The target is dihydrofolate reductase.

Target sequence: MARSLNSIVAVSQNMGIGKDGRLPWPPLRNEYKYFQRMTSTARVEGKQNAVIMGKKTWFSIPEKNRPLKDRINIVLSRELKEAPKGAHYLSKSLDEALALLDSPELKSKVDMVWIVGGTSVYKAAMEKPIHHRLFVTRILKEFESDTFFPEIDHKDYKLLTEYPGVPADIQEENGIQYKFEVYEKTVTAQ

Starting minibinder sequence: SFDDEVFAFLKSPTAKQRKIYYKKFYALRAELRNSPLAKTPEVQRLIEIVQNIILDLEFLSMYDD

Folding the sequences together gives this model.
């Protein structure tokens, strides 16, 4: 079976994903739990999922919650000389991280590969000619942001009408409405 | 709902008490997963309940100082 990429993000109506190293919106308990469930649940017994993130995203996670539990944490940075405290691996690029995942050490241990931010890592992943699903939580309100999600090319990424384990109805917490979407890009070259 | 009642209960302990609970529930999850009965529907439901508690404790810890 060919390896797929999965990206997961929550985005405001103005396409914001961050402000001053934090999420732009107030805490959303069930959105947090959705993120954790989707990224940590392997489909193959005995394997773990991997999460790939940039350095800024890694340090945006409170230290007591690093690494993301039950997942192999890979941090991307050209600047760091070694993996940050608590991270499992450091790679200089997305391509290097994907090659690491195919190595003898990790190939048999890793199930799903999840991209969890930031902007440049999402963009690099979305541009690869690889089967890719985007799990996008649409926060149905504008929030002041300094970091944004890349444009989704709808010629390549198709919105799915449903996906197993993803609620279809509008959610609400703390007076904020949001919905879950899944987009899929299939490989065109065969 | 049961999940909402559990969450409300988890808010009353101190941050120190929640850290102790987190370690205990994490250990319980490992014990359930390693059980000879782990694949039964009953134990799988218990694992899901414990996992949900672990996630609520993590969520609460992110917003504690």
């Amino acid at each position: 079976m060919a390896r797929s990429l999965n990206s997961i993000v929550a985005v405001s109506q103005n396409m914001g994903i961050g402000k001053d190293g934090r999420l732009p919106w107030p805490p959303l308990r069930n959105e947090y739990k959705y993120f954790q469930r989707m990224t940590s649940t392997a489909r193959v017994e005995g394997k773990q999922n991997a999460v790939i993130m940039g350095k800024k995203t890694w340090f945006s996670i409170p230290e007591k919650n690093r690494p993301l539990k039950d997942r192999i944490n890979i941090v991307l940075s050209r600047e760091l000389k070694e993996a940050p405290k608590g991270a499992h691996y450091l790679s200089k690029s997305l391509d290097e991280a994907l090659a690491l995942l195919d190595s003898p050490e990790l190939k048999s241990k890793v199930d799903m590969v999840w991209i969890v931010g930031g902007t440049s890592v999402y963009k690099a992943a979305m541009e690869k000619p690889i089967h890719h699903r985007l799990f996008v939580t649409r926060i149905l309100k504008e929030f002041e942001s300094d970091t944004f999600f890349p444009e989704i090319d709808h010629k390549d990424y198709k919105l799915l009408t449903e996906y197993p384990g993803v609620p279809a109805d509008i959610q609400e917490e703390n007076g904020i409405q949001y919905k879950f979407e899944v987009y899929e890009k299939t490989v065109t070259a065969q | 709902s049961f999940d909402d009642e559990v969450f409300a209960f988890l808010k009353s302990p101190t941050a120190k008490q929640r850290k102790i609970y987190y370690k205990k529930f994490y250990a319980l999850r490992a014990e359930l997963r390693n059980s000879p009965l782990a694949k039964t529907p009953e134990v799988q439901r218990l694992i899901e309940i414990v996992q949900n508690i672990i996630l609520d404790l993590e969520f609460l810890s992110m917003y504690d100082d």

All structures and binding effects described here are computed, and however plausible they look, none has been measured.

The first design carries L55I in the binder's third helix, where leucine rests against target K33 and Q36. It ranks lower than the starting design, which remains the best so far. Isoleucine keeps both contacts and adds target Y32, so lost contacts are not the explanation. Its branch near the backbone may suit this helical position less well.

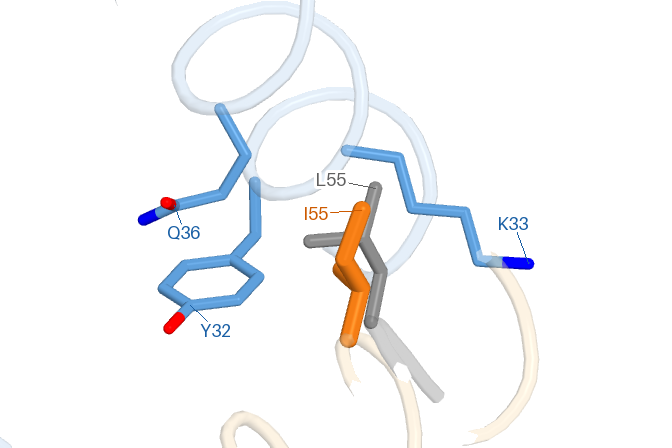
L55I beside target Y32, K33 and Q36, with the old side chain in gray, the new one in orange and target residues in blue. These views use one predicted model apiece and draw its polar contacts as dashes; only those that persist from model to model count as bonds in the text.

Next comes D3E+D56H. Binder D3, in the first helix, makes a backbone hydrogen bond with target R29, while D56, in the third, forms salt bridges with target R29 and K33. The pair is predicted to be very harmful and is dropped. No reliable bound arrangement emerges. Removing a negative charge between two basic residues is a plausible cause, though the mutations are not tested singly.

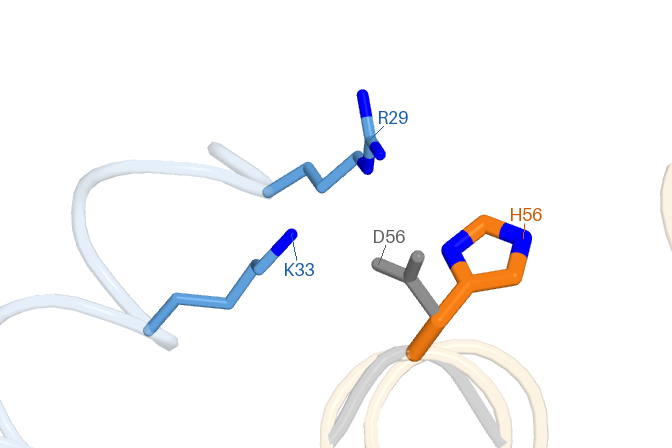
D56H laid onto the earlier design's pose, with target R29 and K33.

D4N+N52D alters a salt bridge from binder D4 to target R29 and a hydrogen bond from binder N52 to target K33. The ranking is essentially unchanged, and the starting design stays. N4 retains a hydrogen bond to target R29, D52 forms salt bridges with target K33 and R37, and binder D56 now also presses against K33. An ionic gain at one position may offset the loss at the other.

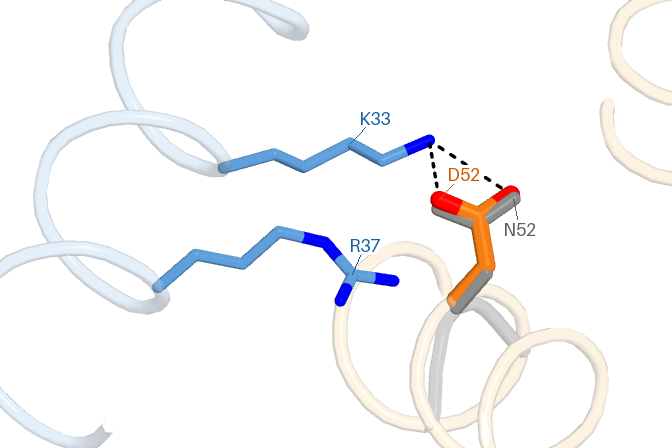
N52D with target K33 and R37.

E58L replaces a glutamate in the binder's third helix that lies against target Y32 and hydrogen bonds to it. This design is expected to be a much weaker binder and is set aside. The pose shifts, L58 meets target P27 instead, and the salt bridge from binder K39 to target E45 disappears. Leucine's side chain cannot hydrogen bond, which may contribute to the displacement.

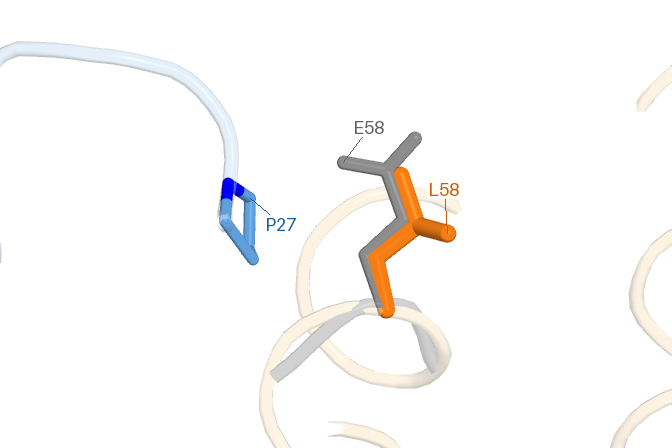
E58L with target P27, the old binder laid onto the new pose.

In the binder's second helix, Y26R changes a tyrosine that hydrogen bonds to D70 in a target loop. It is predicted to be harmless but brings no advantage, so it is not kept. Arginine forms a salt bridge with the same aspartate, suggesting that either kind of polar partner serves.

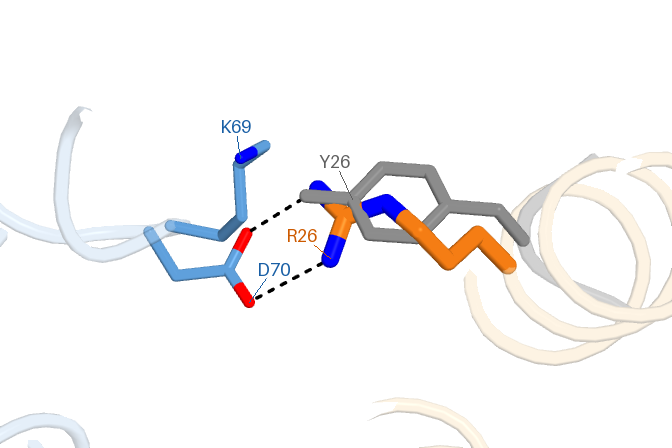
Y26R with target K69 and D70.

E58S puts serine in place of the binder glutamate that touches and hydrogen bonds to target Y32. It ranks far below the starting design and is not adopted. Serine preserves both kinds of contact with Y32, so the contacts leave this drop unexplained.

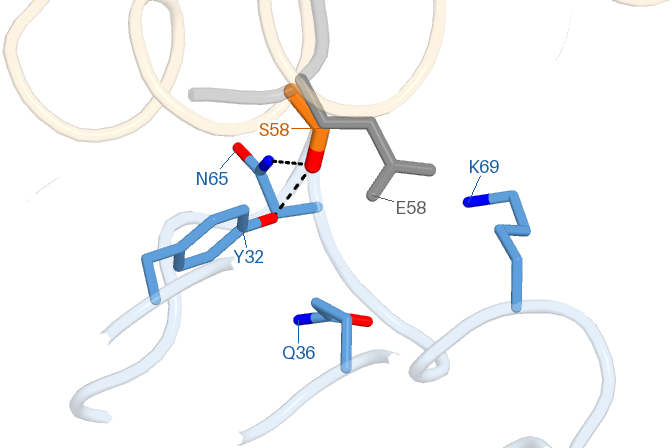
E58S with target Y32, Q36, N65 and K69.

F7W+F59W enlarges two binder phenylalanines. F7 lies against target R29, and F59 sits among target P27, L28, R29 and Y32. Together the mutations are computed to be strongly unfavorable, and both are discarded. The tryptophans touch the same residues, but binder D3 loses its backbone hydrogen bond to target R29. Crowding around that arginine is possible, although neither ring can be blamed individually.

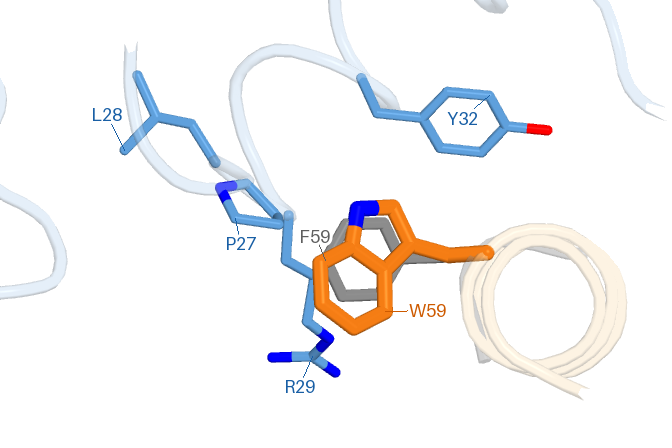
F59W with target P27, L28, R29 and Y32.

F7R places a positive charge where the binder's phenylalanine leans on target R29. The design is predicted to bind worse, leaving the start in the lead. R7 finds no stable partner on the target. Binder D3 and D4 lose their bonds to target R29, and binder D64 loses its backbone hydrogen bond to target K64, though binder M62 gains contact with target N65. Lost packing and repulsion between the arginines are likely reasons.

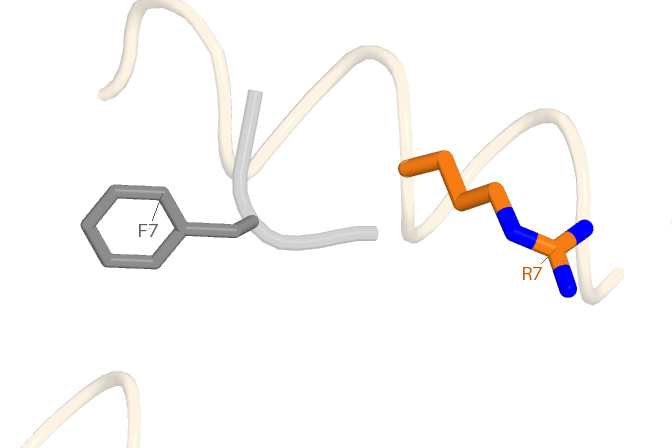
F7R, the old binder laid onto the new pose, with no target residue near enough to draw.

K24E reverses the charge of a residue in the binder's second helix that has no lasting contact with the target. Its computed effect is neutral, and it is not carried forward. Glutamate also stays clear of the target, which probably explains the indifference.

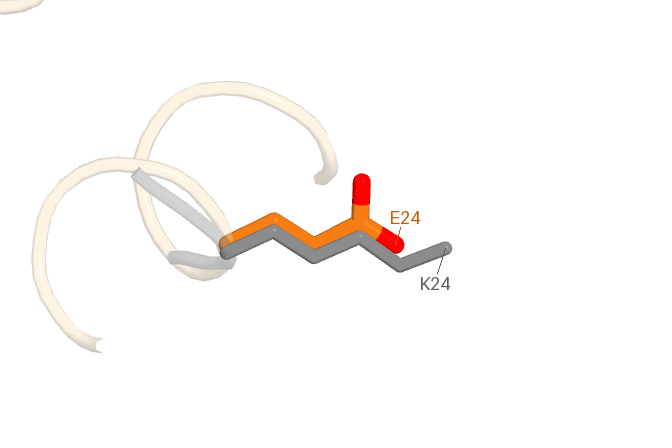
K24E, with no target residue near enough to draw.

F7V shrinks the binder side chain that lies along target R29. It ranks lower than the starting design and is left behind. Valine still touches the arginine, but the backbone hydrogen bond between binder D64 and target K64 is lost. A flat phenyl ring may cover arginine better than a short, branched side chain does.

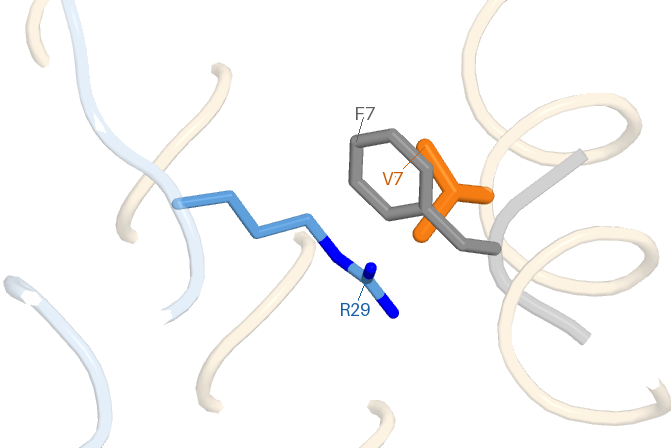
F7V with target R29.

L55W+D56Y brings large aromatics to adjacent binder positions. L55 contacts target K33 and Q36, and D56 pairs with target R29 and K33. The combination is predicted to bind far worse and is dropped. The model gives no dependable pose. Added bulk could be responsible, as could loss of the aspartate, a feature shared with D3E+D56H.

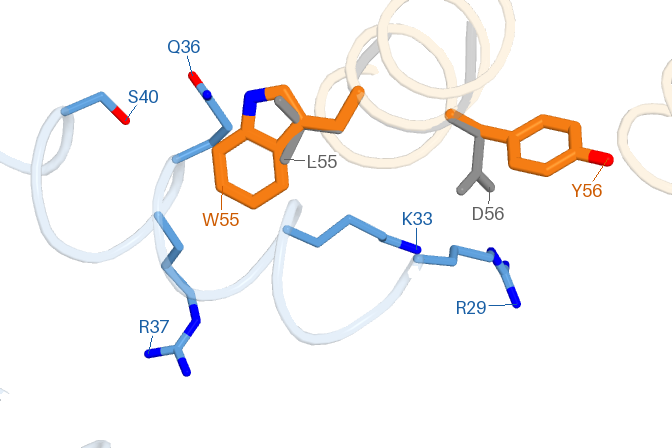
L55W+D56Y laid onto the earlier design's pose, with target R29, K33, Q36, R37 and S40.

D64F changes the binder's next-to-last residue, an aspartate that makes a backbone hydrogen bond with target K64. The mutation is predicted to be helpful, and this becomes the best design so far. F64 settles against target P27, while binder M62 gains contact with target N65 and binder Y63 with target Y32. Aromatic rings pair well with proline, and the gain probably reflects a more closely seated helix end.

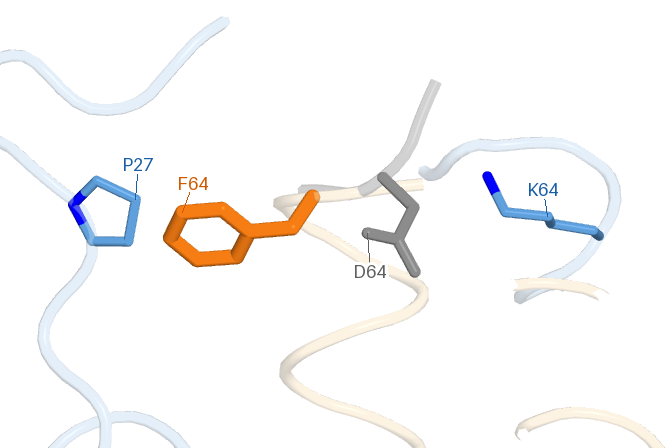
D64F with target P27 and K64.

On the D64F background, F59Y adds a hydroxyl to the binder ring nestled among target P27, L28, R29 and Y32. The design ranks level with the best so far, so F59 stays. Tyrosine keeps the same neighbors, implying that the ring does the work and the hydroxyl is merely tolerated.

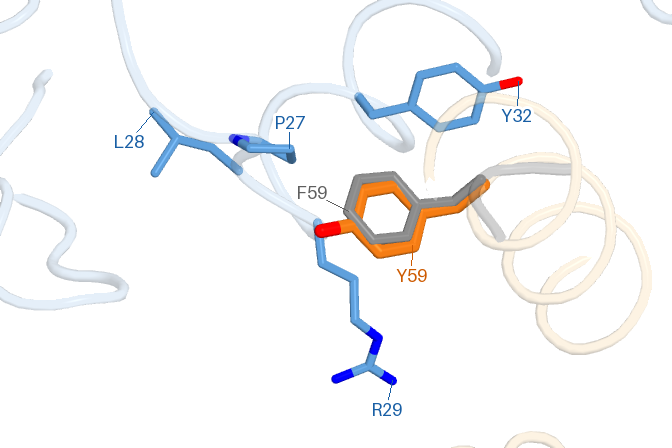
F59Y with target P27, L28, R29 and Y32.

N52Y replaces a binder asparagine that, in the D64F design, only grazes target K33. A weaker binder is expected, and the mutation is not retained. Tyrosine both hydrogen bonds to K33 and lies against it, so the contacts do not account for the decline. A bulky ring may simply fit less comfortably here than a small polar group.

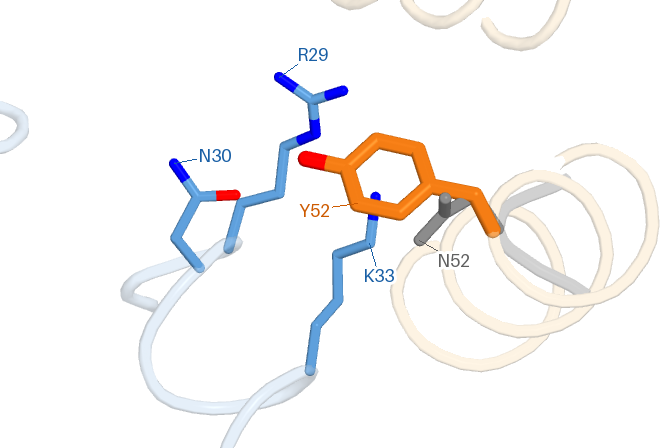
N52Y with target R29, N30 and K33.

P13L+E58S is also built on D64F. Binder P13 is a loop residue with no persistent target contact, and binder E58 now rests on target Y32 without a hydrogen bond. The pair ranks higher and joins D64F in the best design so far. L13 remains off the interface, while S58 touches Y32 and hydrogen bonds to it, including through the backbone. This may anchor the helix, but E58S alone was computed to be strongly unfavorable in the starting design. The difference could come from P13L, the D64F background or both, so neither new mutation earns sole credit.

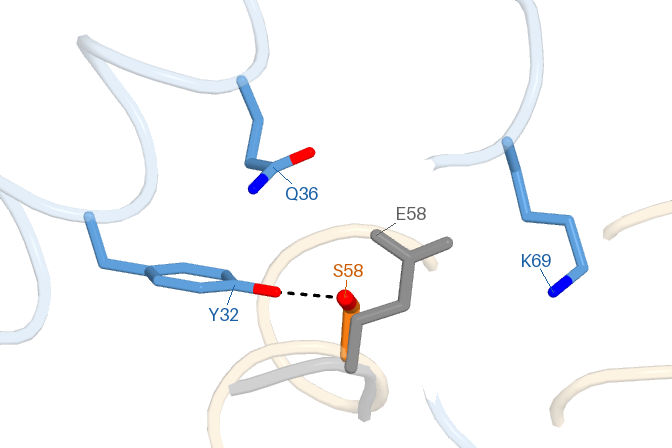
E58S, made together with P13L, beside target Y32, Q36 and K69.

D3E+K39Q is added to that triple mutant. Binder D3 makes its backbone hydrogen bond with target R29, and K39, in a binder loop, by now only brushes target E45. Predicted binding is about the same, and neither mutation is kept. E3 preserves the hydrogen bond and Q39 remains marginal, although binder D56 no longer presses against target K33. Tolerance of E3 here points toward D56H as the likelier problem in the earlier pair.

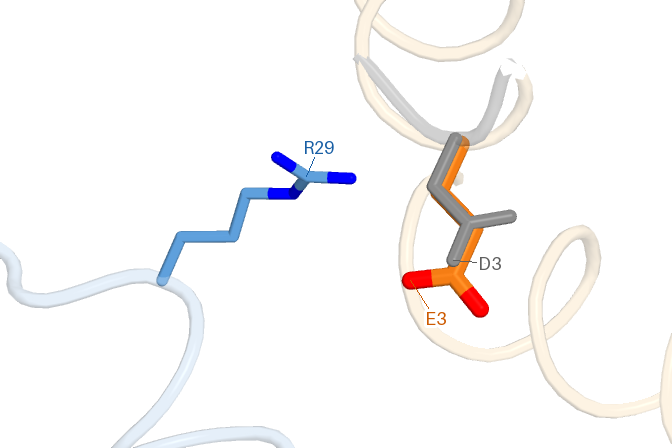
D3E with target R29.

The best design overall is P13L+E58S+D64F, which ranks far higher than the start and has a confidently modelled interface.

Final sequence: SFDDEVFAFLKSLTAKQRKIYYKKFYALRAELRNSPLAKTPEVQRLIEIVQNIILDLSFLSMYFD

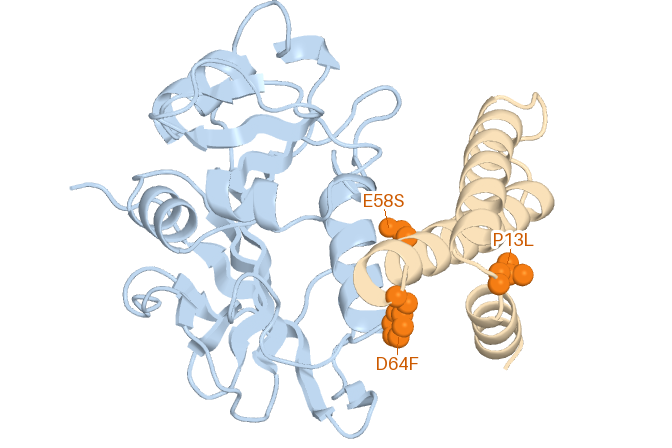
The final complex, with the target in pale blue, the binder in pale orange and side chains that differ from the start as orange spheres.

The predictions favor a binder whose third helix covers target P27, L28, R29, Y32 and K33. Binder position 59 suits phenylalanine or tyrosine, 55 prefers leucine to isoleucine, and 56 is best left as an aspartate bridging target R29 and K33. Binder F7, supported by D3 and D4, covers target R29. At the helix end, binder S61 hydrogen bonds to target K64 and N65, while M62 and Y63 lie against target Y32. Phenylalanine is favored over aspartate at binder position 64, although its contact with target P27 is not evident in the final model.

Small polar residues appear to suit binder position 52, and either tyrosine or arginine at 26 can join binder R29 in engaging target D70. Position 58 depends on context, with serine favored only in the company of L13 and F64. The predictions argue against arginine or valine at 7, tyrosine at 52, leucine at 58, tryptophans at both 7 and 59, and large aromatics at both 55 and 56.